Engineer: The target is a transcriptional regulator from Gammaproteobacteria, possibly a single domain of it: MNCNPINWEDVPYTPSKYDDVTVPNGVVSIIVDQDVSILAAWRIYRGLSQYEVAEKLNTAQSTVSQWEASDRPQKRTREKLAALYNCTPEQLIP

The starting nanobody, numbered sequentially rather than by an antibody scheme, is: QVQLQESGGGLVQAGGSLRLSCAASGNISSFYTVGWYRQAPGKEREFVASIFRGGLKLYADSVKGRFTISRDNAKNTVYLQMNSLKPEDTAVYYCAVRERRRGSTGYRTDYWGQGTQVTVSS

Modelled complex:
């Protein structure tokens, strides 16, 4: 795919109370093509390394790796990452 | 070992609808994702839709707005409702489950069903 990268300012999301949570097509493509977790896919979609995420959140890269390997990321982790990735915590539930 | 059995395929005219079912022998709610893939003659298998353990749904662009994935945990079954079918939707549709492997490259698809044929005539 040779499409321009989608930056997060161009991806508005307004869920209704009756709709399922959805994610941008760019995130879907990363999950399917790279076989990575939803958390890793959002990081890649935003163009960030694990090191950069760790630096921005004042934590270790190994902690970011553990978050991305988790089947059930904690709500507080999802809130921190959602703020960083400019998405909602519900969009980070695997 | 998990056994997956697809059903609900068939012949339908363009604009019609079909509902595919994927019944699992294991506890379907325990897998990281359950999804649908399809393969048309002479083409590579492609992603259609999946549902995460937590309820998040993913769709390929070509089916968004027309297909809906859902899960019934009590029946241990995942469904694919296919509306507004087009001839280009003609393919064998496969159900697949993925387990998360901790400490490796993430997820891999571990189990596949045998497939069910969907044919959409013009």
């Amino acid at each position: 795919m040779n499409c321009n990268p989608i930056n997060w300012e161009d991806v508005p999301y307004t869920p209704s109370k009756y709709d399922d949570v959805t994610v941008p097509n760019g995130v879907v493509s990363i999950i399917v093509d790279q076989d990575v977790s939803i958390l890793a896919a959002w990081r890649i979609y935003r163009g960030l390394s694990q090191y950069e995420v760790a630096e921005k959140l004042n934590t270790a890269q190994s902690t970011v790796s553990q978050w991305e390997a988790s089947d059930r990321p904690q709500k507080r982790t999802r809130e921190k990452l959602a703020a960083l990735y400019n998405c909602t915590p519900e969009q980070l539930i695997p | 070992q998990v056994q997956l059995q697809e059903s609900g395929g068939g012949l339908v005219q363009a604009g019609g609808s079909l509902r595919l079912s994927c019944a699992a022998s294991g506890n379907i709610s325990s897998f990281y994702t359950v999804g649908w893939y399809r393969q048309a003659p002479g083409k590579e298998r492609e992603f259609v839709a999946s549902i995460f353990r937590g309820g998040l749904k993913l769709y390929a662009d070509s089916v968004k707005g027309r297909f809906t994935i859902s899960r019934d945990n009590a029946k241990n079954t995942v469904y694919l409702q296919m509306n507004s079918l087009k001839p280009e939707d003609t393919a064998v549709y496969y159900c697949a489950v993925r387990e998360r492997r901790r400490g490796s490259t993430g997820y891999r698809t571990d189990y596949w069903g045998q497939g069910t044929q969907v044919t959409v005539s013009s």

Analyst: Every structure and outcome here is a computer prediction, not a laboratory measurement.

Engineer: Should I expect K57N, in CDR2, to leave binding intact or change it?

Analyst: Change it, for the worse, by prediction. It removes a positive charge, but neither version has a reliable pose, so no contact explains the drop. Lys57 stays.

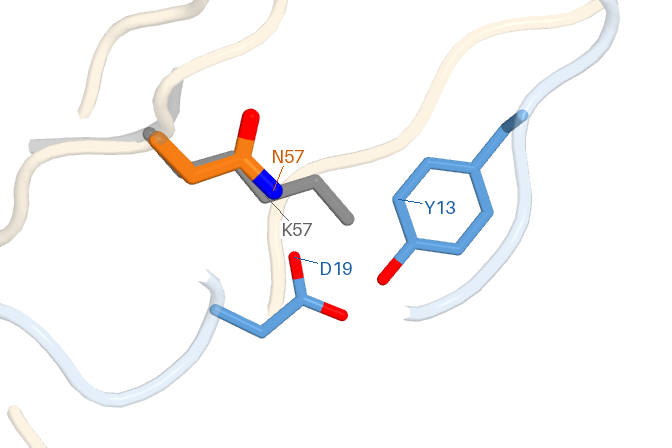
K57N near target Tyr13 and Asp19, with the old side chain gray, the new one orange and target residues blue. These views use one predicted model apiece and draw its polar contacts as dashes; the text follows the consensus of the predictions, so the two can differ.

Engineer: Classify the effect of F52L, also in CDR2, on binding.

Analyst: Predicted binding increases, making this the parent. The nanobody now settles into a pose, with Leu52 against target Pro94. Leucine may fit where the larger, rigid ring could not.

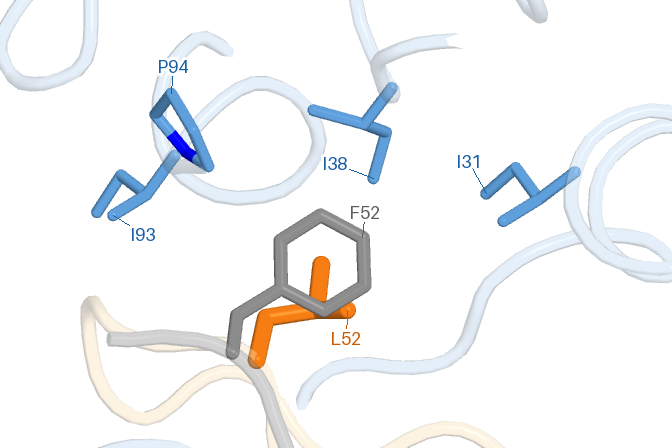
F52L with target Ile31, Ile38, Ile93 and Pro94.

Engineer: Does the G54S candidate bind less or more avidly than the parent?

Analyst: More avidly in the model, so it carries forward. Binder Ser54 keeps glycine's backbone hydrogen bond to target Pro94, while adding packing against Ile93 and a hydrogen bond to its backbone. A small hydroxyl side chain seems to suit the target's C-terminal end, though the pose also shifts.

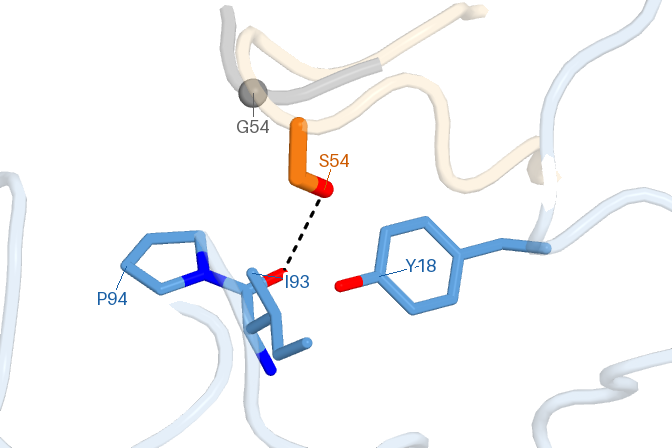
G54S with target Tyr18, Ile93 and Pro94.

Engineer: Rate G55Q+Y59R as a modification to CDR2.

Analyst: Very harmful to predicted binding, and rejected. In the parent, Gly55's backbone hydrogen-bonds to target Ser16 and Tyr59 grazes target Val28. The candidate has no dependable pose, and either mutation could be responsible.

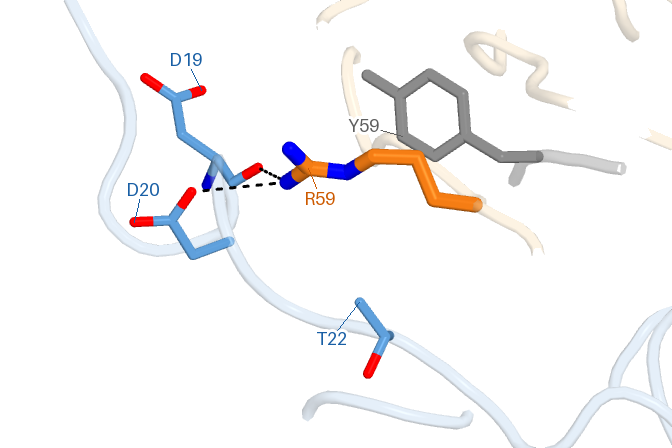
Y59R with target Asp19, Asp20 and Thr22.

Engineer: Would ordering S54I give me a better binder?

Analyst: No, a much worse one is predicted. Serine's contacts with target Ile93 and Pro94 give way to an uncertain pose. Isoleucine is bulkier and has no hydroxyl, so it probably fits this spot poorly.

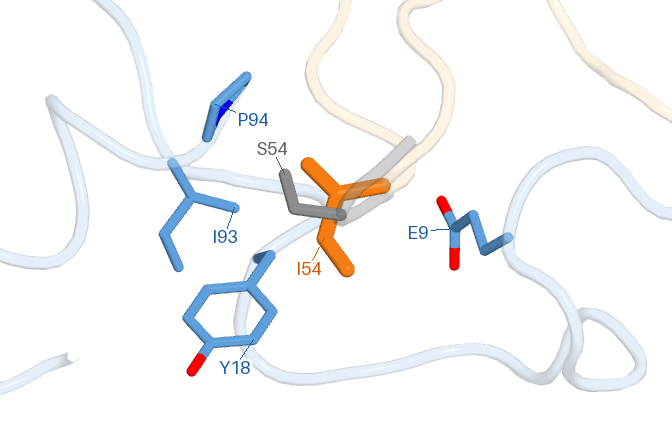
S54I with target Glu9, Tyr18, Ile93 and Pro94.

Engineer: Should I expect L58I, in CDR2, to change binding?

Analyst: Yes, the prediction is far worse. The parent's Leu58 rests on target Val23 and Val28, whereas isoleucine leaves no trustworthy pose. Both are hydrophobic and equal in size, so branching next to the backbone may be the problem.

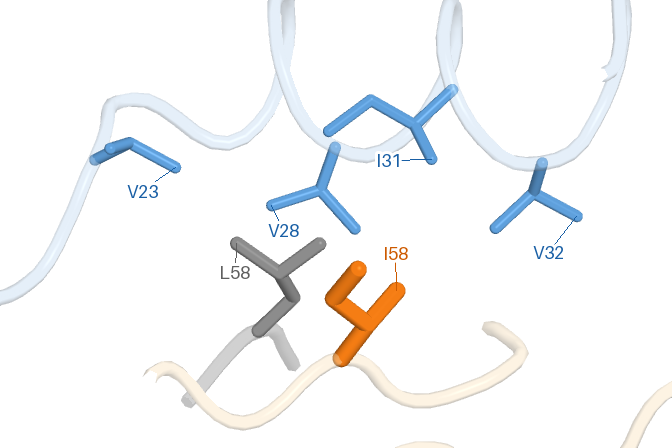
L58I with target Val23, Val28, Ile31 and Val32.

Engineer: How would you classify G106T, in CDR3?

Analyst: Computed binding increases, and it becomes the parent. Glycine had no steady contact, and threonine only brushes target Asp35 and Val36. Elsewhere, binder Thr105 gains a backbone hydrogen bond to target Ser37, and binder Leu52 and Leu58 reach target Ile38 and Ile31, respectively. Binder Arg108 loses its salt bridge to Asp35. Threonine may help by steadying the loop.

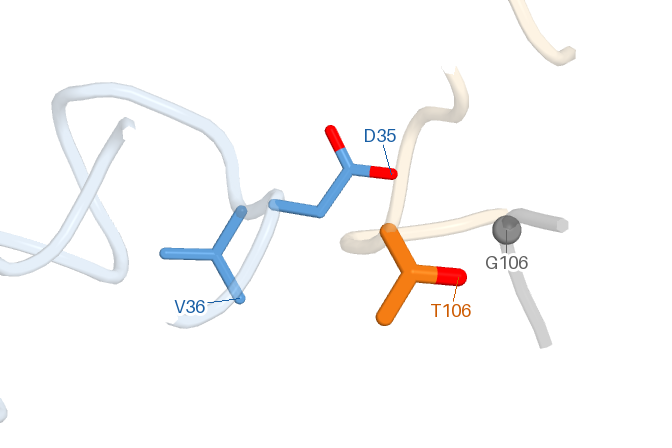
G106T with target Asp35 and Val36.

Engineer: Does R101N, in the same loop, bind less or more avidly?

Analyst: Less avidly, as modelled, so Arg101 stays. Neither side chain holds a steady target contact, but the pose shifts and binder Leu52 leaves target Ile38. Any effect appears indirect.

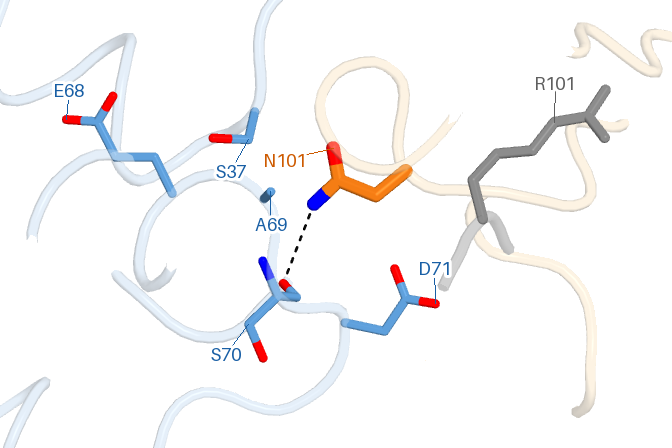
R101N with target Ser37, Glu68, Ala69, Ser70 and Asp71.

Engineer: Rate T105G+Y107F+R108G, all in CDR3.

Analyst: Harmful, most likely, by prediction, so we drop it. Binder position 105 loses its backbone bond to target Ser37 and its packing on Glu68 and Ala69. Position 107 loses its backbone bond to target Asp35 and its packing on Val36. Position 108 has no steady contact either way. Two new glycines might loosen the loop, but no mutation is isolated.

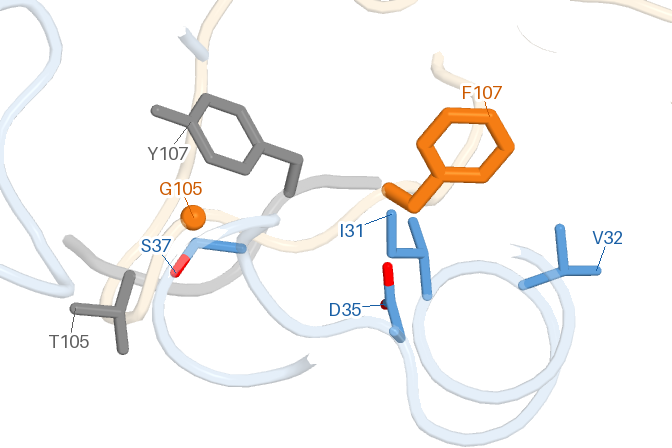
T105G and Y107F with target Ile31, Val32, Asp35 and Ser37.

Engineer: Would ordering Y32I, in CDR1, get me a better binder?

Analyst: No, the model expects a far worse one. Tyrosine had no steady contact, and isoleucine just skims target Asp71. The pose moves, pulling binder Leu52 and Leu58 off target Ile38 and Ile31. The ring may support the binding surface's shape.

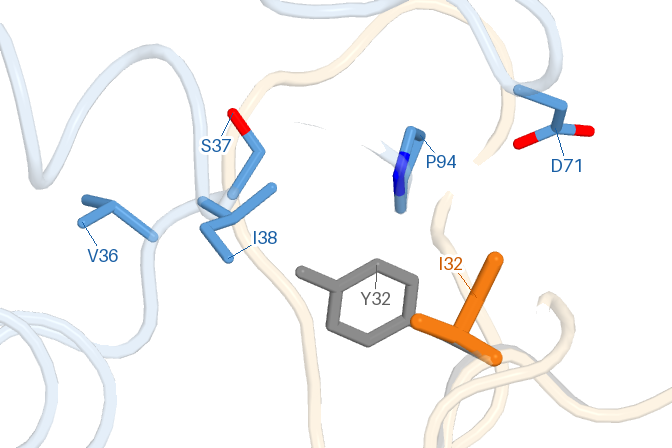
Y32I with target Val36, Ser37, Ile38, Asp71 and Pro94.

Engineer: Should I expect R98L, in CDR3, to leave binding intact?

Analyst: No, predicted binding falls sharply, so Arg98 remains. It forms a salt bridge with target Asp35, which uncharged leucine cannot replace. That is the likely cause, and binder Leu52 also loses target Ile38.

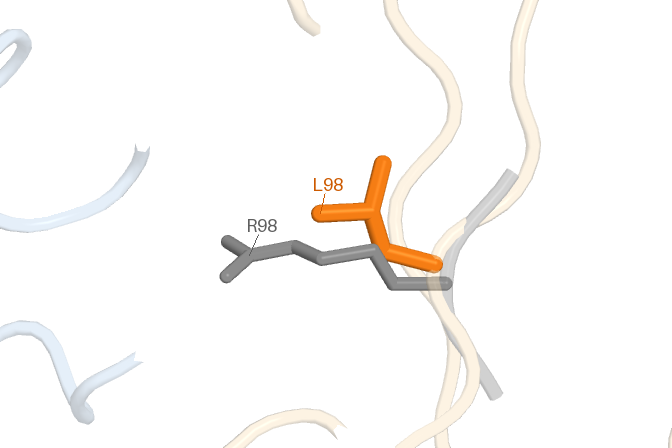
R98L, with no target residue close enough to be drawn.

Engineer: Classify the effect of T105A+Y107L.

Analyst: Predicted binding increases, and both carry forward. Binder Ala105 keeps the backbone bond to target Ser37 and packing on Glu68, though not Ala69. Binder Leu107 keeps the backbone bond to target Asp35 and packing on Asp35 and Val36. Neither hydroxyl seems necessary. As the pose shifts, binder Tyr32 meets target Ser37 and binder Leu58 leaves target Ile31. The contacts don't clearly explain the gain.

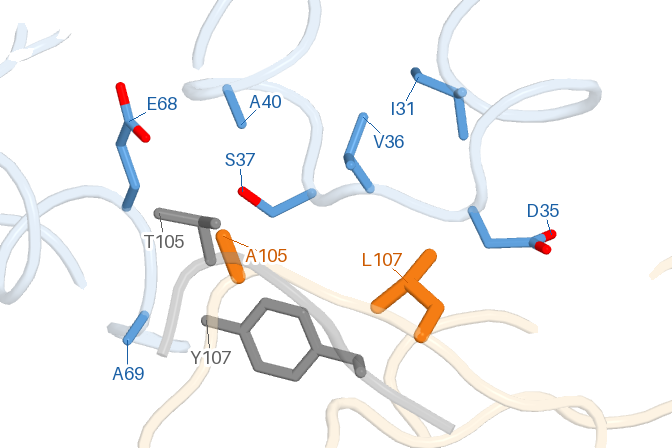
T105A and Y107L with target Asp35, Val36, Ser37, Glu68 and Ala69.

Engineer: Does S54F+R100K bind less or more avidly than this parent?

Analyst: Far less avidly, by prediction, so it is discarded. Binder Phe54 lies against target Arg72 and Pro94 and keeps the backbone-to-backbone bond, but loses serine's other hydrogen bonds and its packing on Ile93. In CDR3, Lys100 retains arginine's salt bridge to target Asp71 and bond to Ala69's backbone, though not its packing there. Given S54I, I suspect phenylalanine, without proof.

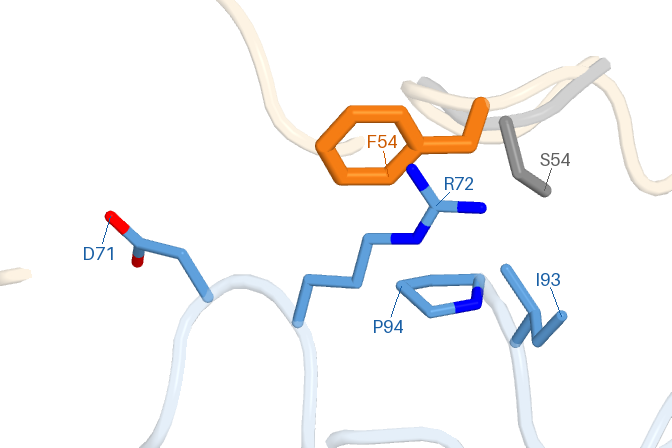
S54F with target Asp71, Arg72, Ile93 and Pro94.

Engineer: Rate T33S+E99R+R100L, spanning CDR1 and CDR3.

Analyst: Beneficial, most likely, in the model, and it becomes the parent. Binder Leu100 trades arginine's salt bridge and hydrogen bond for packing along target Ala69, Ser70 and Asp71. Binder positions 33 and 99 make no steady contact before or after, though Arg99's charge may suit this acidic target. Binder Tyr32 also gains target Asp71, and binder Leu56 gains target Ile93. The credit belongs to the set.

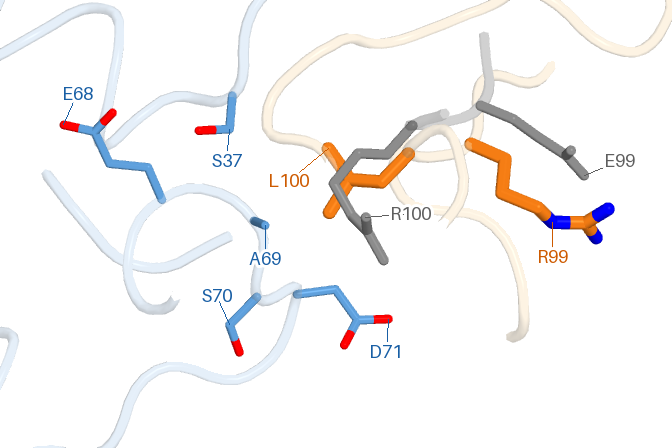
R100L and E99R with target Ser37, Glu68, Ala69, Ser70 and Asp71.

Engineer: Would ordering G55W+Y59R give me a better binder?

Analyst: No, a much worse one is expected. Binder Trp55 loses glycine's backbone bond to target Ser16, while Arg59 grazes target Val28 as tyrosine did. The pose shifts, and binder Leu56 and Lys64 lose target Ile93 and Val23, respectively. Position 55 may need glycine's flexibility, but both candidates replacing it also carry Y59R.

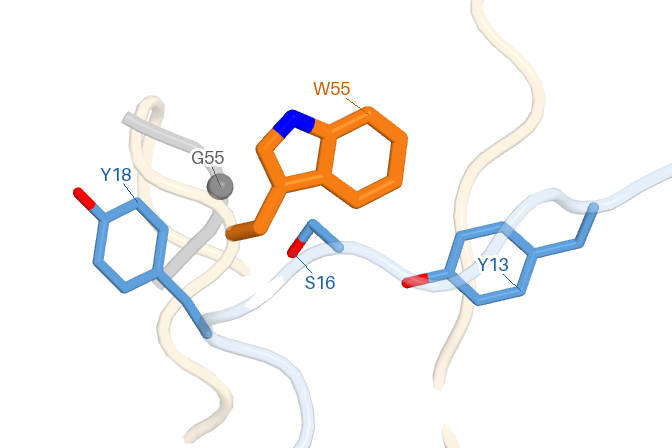
G55W with target Tyr13, Ser16 and Tyr18.

Engineer: Should I expect R53L+L56F, in CDR2, to change binding?

Analyst: Yes, greatly for the worse in the prediction, so the parent stands. Binder Leu53 still touches target Asp71 and avoids arginine's like-charge encounter with target Arg72, but forfeits the salt bridge. Binder Phe56 keeps target Val21 and Val23 and adds Ile38, but loses Tyr18 and Ile93. Binder Leu52 loses Ile38, perhaps displaced by the ring. Either mutation could matter.

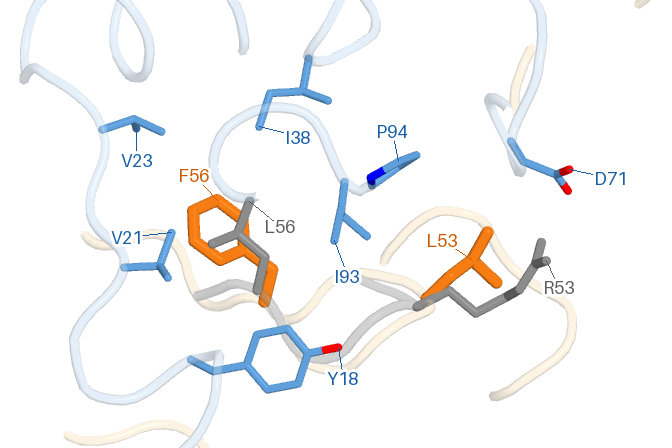
L56F and R53L with target Tyr18, Val21, Val23, Ile38, Asp71 and Ile93.

Engineer: Classify the effect of R98W+L107V.

Analyst: Computed binding decreases steeply, and no reliable pose remains. Both binder positions held target Asp35, Arg98 by a salt bridge and Leu107 by a backbone bond and packing. Losing the charge fits the R98L result, though valine may contribute.

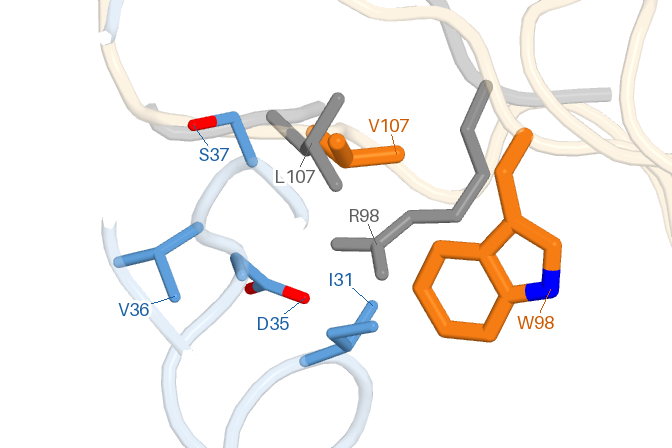
L107V and R98W with target Ile31, Asp35, Val36 and Ser37.

Engineer: Which design is best overall?

Analyst: The one carrying T33S+F52L+G54S+E99R+R100L+T105A+G106T+Y107L. It is predicted to bind far better than the start, with a confidently modelled interface.

Its sequence is: QVQLQESGGGLVQAGGSLRLSCAASGNISSFYSVGWYRQAPGKEREFVASILRSGLKLYADSVKGRFTISRDNAKNTVYLQMNSLKPEDTAVYYCAVRRLRRGSATLRTDYWGQGTQVTVSS

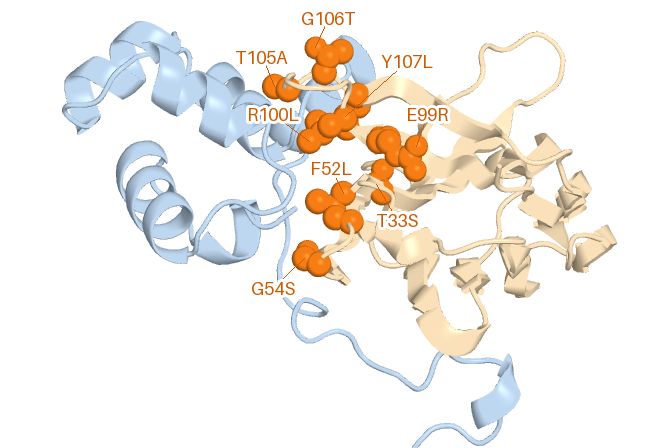
The final complex, with the target pale blue, the binder pale orange and side chains that differ from the start as orange spheres.

Engineer: What does this target want from a binder?

Analyst: The predictions favor leucines at binder positions 52, 56 and 58, covering a hydrophobic surface that includes target Val21, Val23, Val28, Ile38, Ile93 and Pro94. Between them, they favor small residues: Ser54 bonding to the target's C-terminal backbone, and probably Gly55 beside target Ser16.

They favor positive charges facing the target's acids, with binder Arg98 on Asp35, Arg53 on Asp71 and Lys57 on Asp19. In CDR3, Ala105 and Leu107 supply backbone bonds to target Ser37 and Asp35, with Thr106 between them, while Leu100 packs without needing a charge. Binder Tyr32 lies against target Ser37, Asp71 and Pro94, and framework Phe47, Asp61 and Lys64 extend the interface around target Val23 to Val32.

They disfavor bulk at binder position 54, isoleucine at 32 or 58, and removing Arg98, Lys57 or even the non-contacting Arg101. The evidence against rings at 55 and 56 and glycines at 105 and 108 is less certain, because those mutations never appear alone.